The target was an SCP2 domain-containing protein from Paracoccaceae, or possibly one domain of it. Its binding site was a mostly helical surface bordered by loops and a strand.

Target sequence: MSAILEHAVARLSQKIAKFDGVIKFSIIDEGEILLDQKGVRIEGGPSQATLTASADVFEKILLSELNAMTAYMSGKLQINGDMSVVMRLARALSA

Starting antibody Fv: VH: QVQLQQPGAELVKPGASVKLSCKASGYTFTDNWMHWVKQRPGRGLEWIGRIFPKNDETAYNEKFKSKATLQVDKPSSTAYMQLSSLTSEDSAVYYCARVTDDDYYGLAYWGQGTTLTVSS VL: QAVVTQESALTTSPGETVTLTCRSSTGAVAEGQLPNWVQEKPDHLFTGLIGGSTNRLPGVPARFSGSLIGDKAALTITGGQTEDEAIYFCALASITDQVFGGGTKLTVL

All structures and binding effects described here were predicted by computation, and none was measured. Numbering runs sequentially along each chain rather than following an antibody scheme. Each step mutated the template, the best design so far.

Step 1 made two heavy-chain mutations, R to K at position 50 and D to S at position 103. R50 had rested against target M73, while D103 had formed a salt bridge with target K60 and touched L66. The pair was predicted to destabilize the complex greatly. No reliable pose emerged. Losing the salt bridge may have contributed, but the two effects could not be separated.

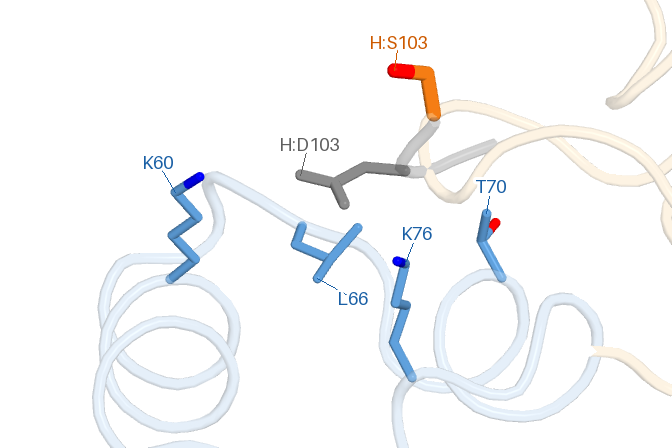
Heavy-chain D to S at position 103 near target K60, L66, T70 and K76, with the old side chain gray, the new one orange and target residues blue. Throughout, dashed lines are the polar contacts of just the one model drawn; a bond that most other predictions lack is treated as absent in the text.

Step 2 changed heavy-chain V to I at position 99, where valine had only grazed target M73 and S74. Strong destabilization was predicted. The binder could not be placed with confidence, so no contacts explained the cost of this small enlargement.

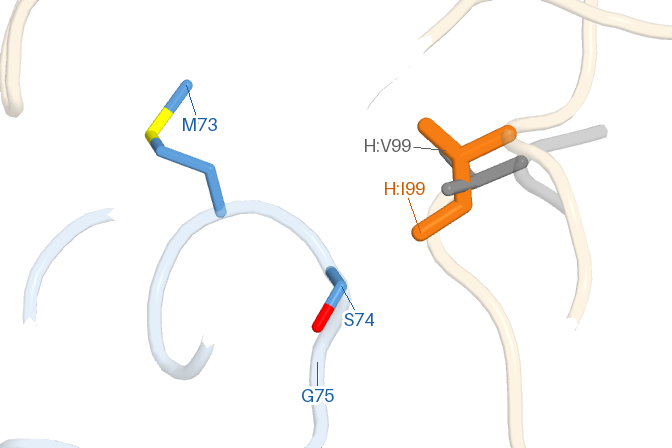
Heavy-chain V to I at position 99, beside target M73, S74 and G75.

Step 3 changed heavy-chain D to L at both positions 31 and 103. D31 had brushed target G75, and D103 had paired with target K60. Predicted stability was essentially unchanged, and the template was retained. L31 made no lasting contact, while L103 lay against target K60, L66 and K76. Nonpolar contact with leucine and the lysine carbon chains may have compensated for the salt bridge.

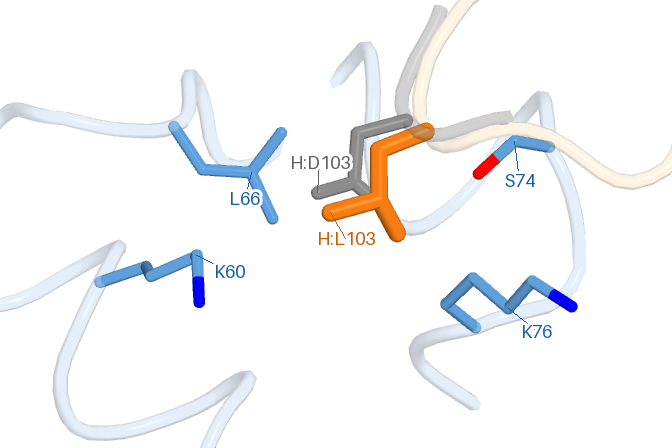
Heavy-chain D to L at position 103, with target K60, L66, S74 and K76.

Step 4 combined heavy-chain E to D at position 57 with V to I at position 99. E57 had hydrogen-bonded to target Y72, and V99 had skimmed target M73 and S74. This was predicted to destabilize the complex severely. D57 kept the hydrogen bond, I99 pressed against target S74, and heavy-chain W33 and F52 gained contacts. These gains did not explain the loss, although step 2 cast suspicion on I99 in this template.

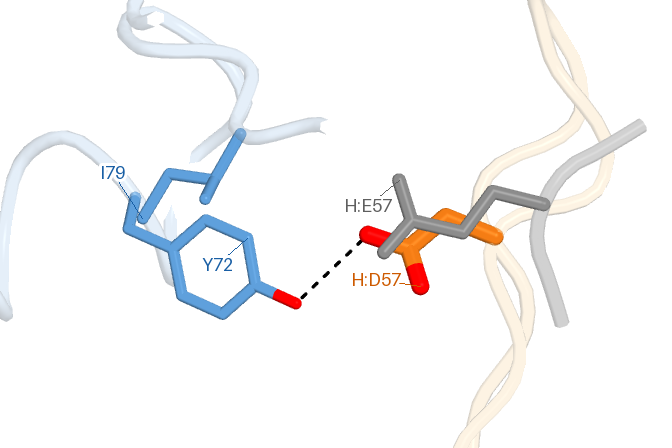
Heavy-chain E to D at position 57, near target Y72 and I79.

Step 5 changed light-chain I to W at position 95 in CDR-L3, where isoleucine had touched target M69 and Y72. The mutation was predicted to stabilize the complex and entered the template. W95 kept both contacts and reached target A68, I79, M83, V86 and M87, while light-chain T96 also met M83. The broad indole ring probably covered a hydrophobic patch that isoleucine had only partly occupied.

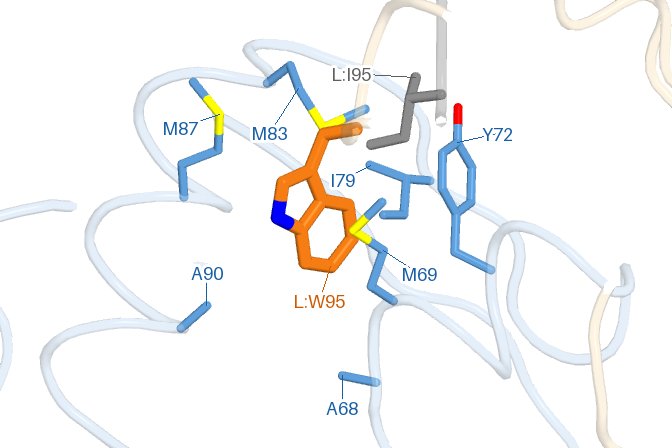
Light-chain I to W at position 95, among target A68, M69, Y72, I79, M83, M87 and A90.

Step 6 paired heavy-chain F to I at position 52 with light-chain S to V at position 94. F52 had lain against target G75 and Q78, and S94 had lightly touched target M69 and M73. A large destabilization was predicted, with no dependable pose. Either losing the flat aromatic ring or replacing serine with a nonpolar branch could have been responsible.

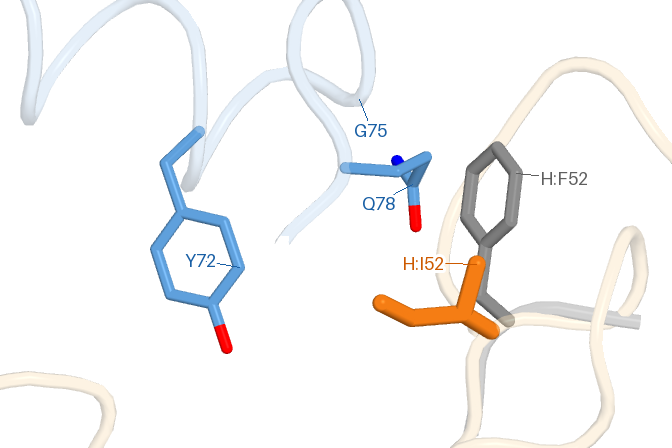
Heavy-chain F to I at position 52, laid onto the template's pose near target Y72, G75 and Q78.

Step 7 changed heavy-chain E to N at position 57 and T to V at position 100. E57 had touched and hydrogen-bonded to target Y72, whereas T100 had lacked a steady partner. Together they were predicted to stabilize the complex, and both were carried forward. N57 hydrogen-bonded to the backbone of target I79, and V100 remained unengaged. Heavy-chain N55 gained a hydrogen bond to target Q78. Heavy-chain D101 formed a salt bridge with target K76, as backbone hydrogen bonds from D101 and D102 to that lysine disappeared. A neutral amide may have suited the target strand, though neither mutation was tested alone.

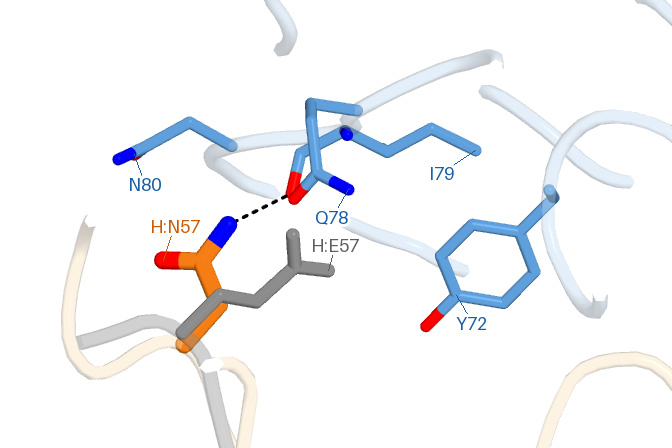
Heavy-chain E to N at position 57, with target Y72, Q78, I79 and N80.

Step 8 introduced heavy-chain V to E at position 99 and D to Y at position 102. V99 had grazed target M73 and S74, and D102 had grazed target S74 and K76. The prediction was a much less stable complex. E99 contacted S74, while Y102 stayed peripheral. Partly burying a carboxylate without a countercharge was one plausible cost.

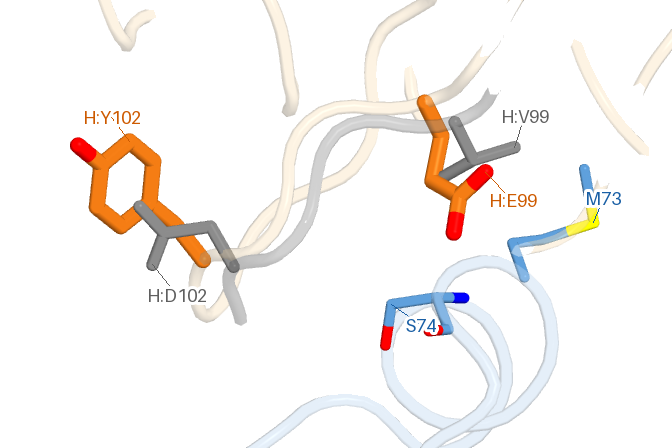
Heavy-chain V to E at position 99 and D to Y at position 102, near target M73 and S74.

Step 9 altered the same lightly engaged heavy-chain residues, with V to I at position 99 and D to R at position 102. Predicted stability hardly moved, so neither was adopted. I99 leaned on target S74, and R102 brushed target S74 and K76. Unlike in steps 2 and 4, isoleucine was tolerated, perhaps because of R102 or the updated template.

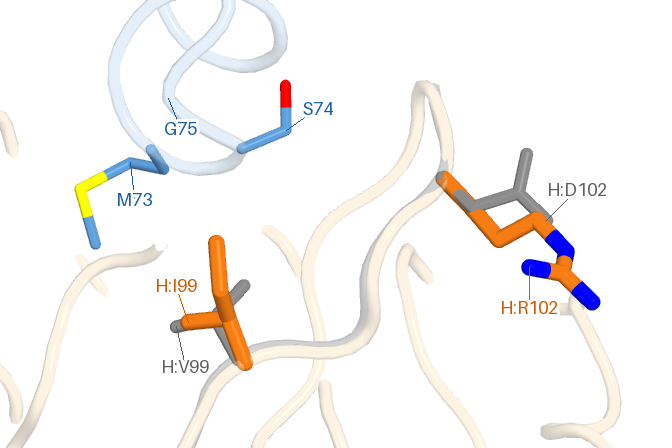
Heavy-chain V to I at position 99 and D to R at position 102, near target M73, S74 and G75.

Step 10 changed heavy-chain R to W at position 50 and N to W at position 57, both in CDR-H2. R50 had contacted target M73, and N57 had bonded to the target I79 backbone. The mutations were predicted to destabilize the complex sharply. The pose shifted, with W50 meeting target Y72 and G75, and W57 reaching target I28, T52, L77 and Q78. Heavy-chain W33 lost its hold on Y72, and F52 left Q78. The bulky rings apparently made their contacts at the expense of established ones.

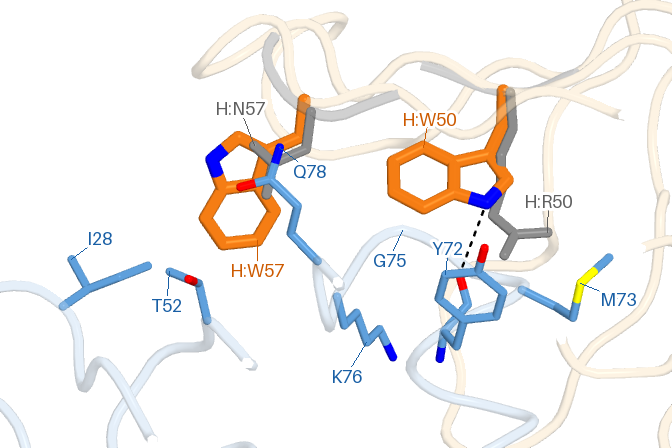
Heavy-chain R to W at position 50 and N to W at position 57, with the template laid onto the variant's pose near target I28, T52, Y72, G75 and Q78.

Step 11 changed heavy-chain W to Y at position 33 in CDR-H1. Tryptophan had rested on target Y72 and hydrogen-bonded to its backbone. This was predicted to destabilize the complex. Y33 instead touched target M73, S74 and G75, and amid nearby rearrangements heavy-chain D101 lost its salt bridge with target K76. Tyrosine probably could not reproduce the indole's placement of ring and hydrogen-bond donor.

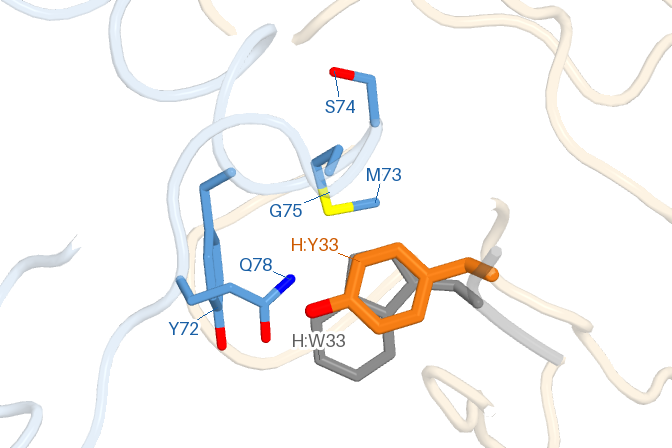
Heavy-chain W to Y at position 33, with target Y72, M73, S74, G75 and Q78.

Step 12 combined heavy-chain K to E at position 54 with light-chain A to G at position 30. Neither original residue had consistently touched the target. The pair was predicted to stabilize the complex and joined the template. The new residues also lacked steady contacts, though light-chain W95 regained a contact with target V86 seen in step 5. Altered charge or loop flexibility might have helped, but the contacts left the gain largely unexplained.

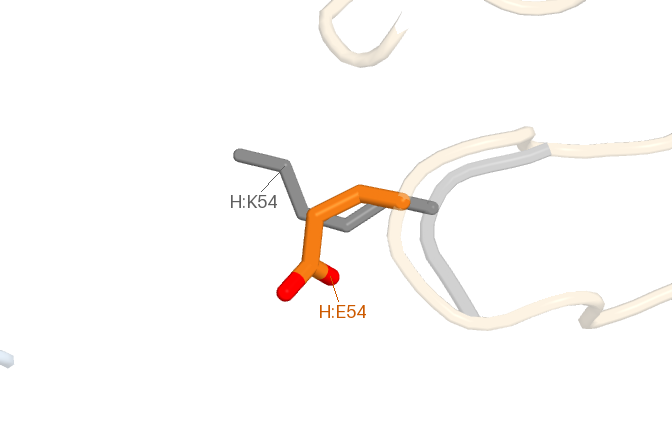
Heavy-chain K to E at position 54, with no target residue close enough to draw.

Step 13 changed heavy-chain Y to L at position 104 and light-chain W to L at position 95. Y104 had skimmed target T70 and S74, while W95 had covered the hydrophobic patch. Severe destabilization was predicted, and the pose became uncertain. Losing the indole was the likelier cause given step 5, although L104 could have contributed.

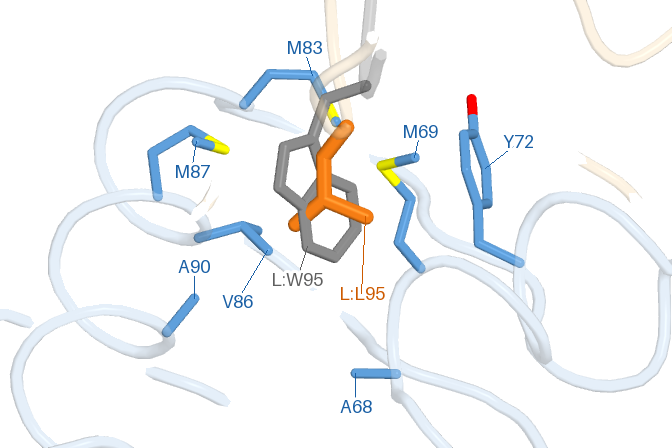
Light-chain W to L at position 95, among target A68, M69, Y72, M83, V86, M87 and A90.

Step 14 made two light-chain mutations, L to E at position 34 and S to A at position 94. L34 had nestled against target M69, T70 and M73, and S94 had grazed both methionines. These were predicted to destabilize the complex greatly. E34 had no steady contact, and A94 only brushed M69. The binder shifted, losing hydrogen bonds from heavy-chain W33 to target Y72 and from heavy-chain N55 to target Q78. A carboxylate probably suited the methionine surface poorly.

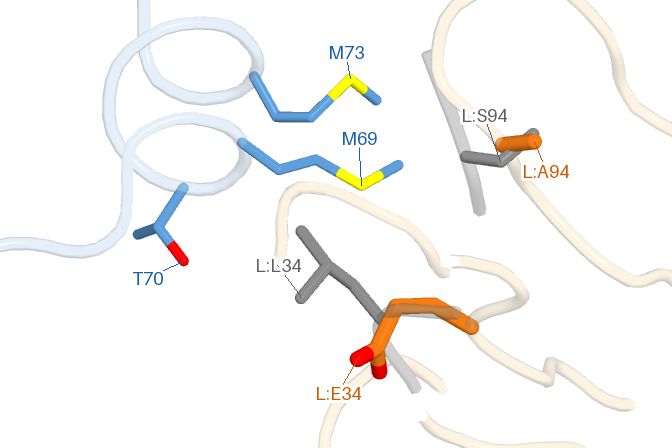
Light-chain L to E at position 34 and S to A at position 94, beside target M69, T70 and M73.

Step 15 changed light-chain S to T at position 94, at the fringe of target M69 and M73. The predicted effect was about neutral, and serine stayed. Threonine made the same faint contacts, suggesting that its extra methyl group fitted but added little.

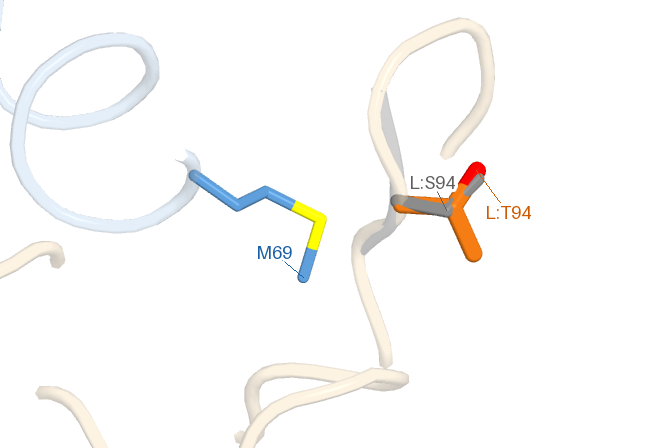
Light-chain S to T at position 94, beside target M69.

The best design was the template from step 12, predicted to form a far more stable complex than the starting antibody. It carried heavy-chain E54, N57 and V100 with light-chain G30 and W95.

Final sequence: VH: QVQLQQPGAELVKPGASVKLSCKASGYTFTDNWMHWVKQRPGRGLEWIGRIFPENDNTAYNEKFKSKATLQVDKPSSTAYMQLSSLTSEDSAVYYCARVVDDDYYGLAYWGQGTTLTVSS VL: QAVVTQESALTTSPGETVTLTCRSSTGAVGEGQLPNWVQEKPDHLFTGLIGGSTNRLPGVPARFSGSLIGDKAALTITGGQTEDEAIYFCALASWTDQVFGGGTKLTVL

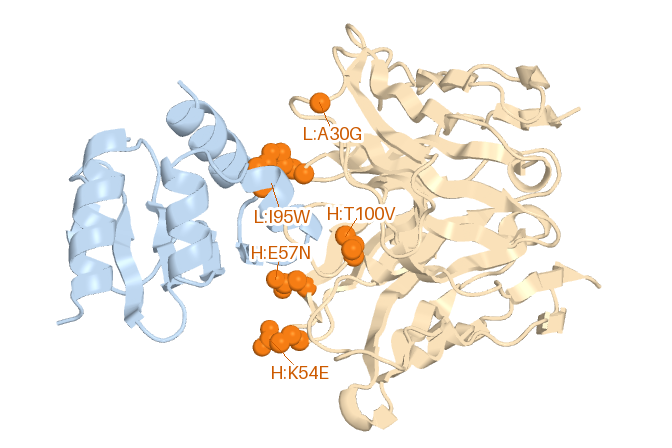
The final complex, with the target pale blue, the binder pale orange and side chains differing from the start as orange spheres.

Overall, the predictions favored hydrophobic cover for the target's methionine-rich helices. Tryptophan at light-chain position 95 gave the one isolated gain, while light-chain L34 and heavy-chain R50 and Y105 surrounded target M73. Heavy-chain position 33 favored tryptophan against target Y72, which also hydrogen-bonded to R50. Around this core, the favored design placed heavy-chain F52 and the amides of N55 and N57 along target Q78 and I79, and paired acidic heavy-chain D101 and D103 with target K76 and K60, although leucine appeared tolerable at 103.

The predictions disfavored variants with smaller replacements for the interface aromatics, tryptophans at both heavy-chain positions 50 and 57, or glutamate at light-chain position 34 or heavy-chain position 99, though most of this evidence came from paired mutations. Valine remained the safest choice at heavy-chain position 99.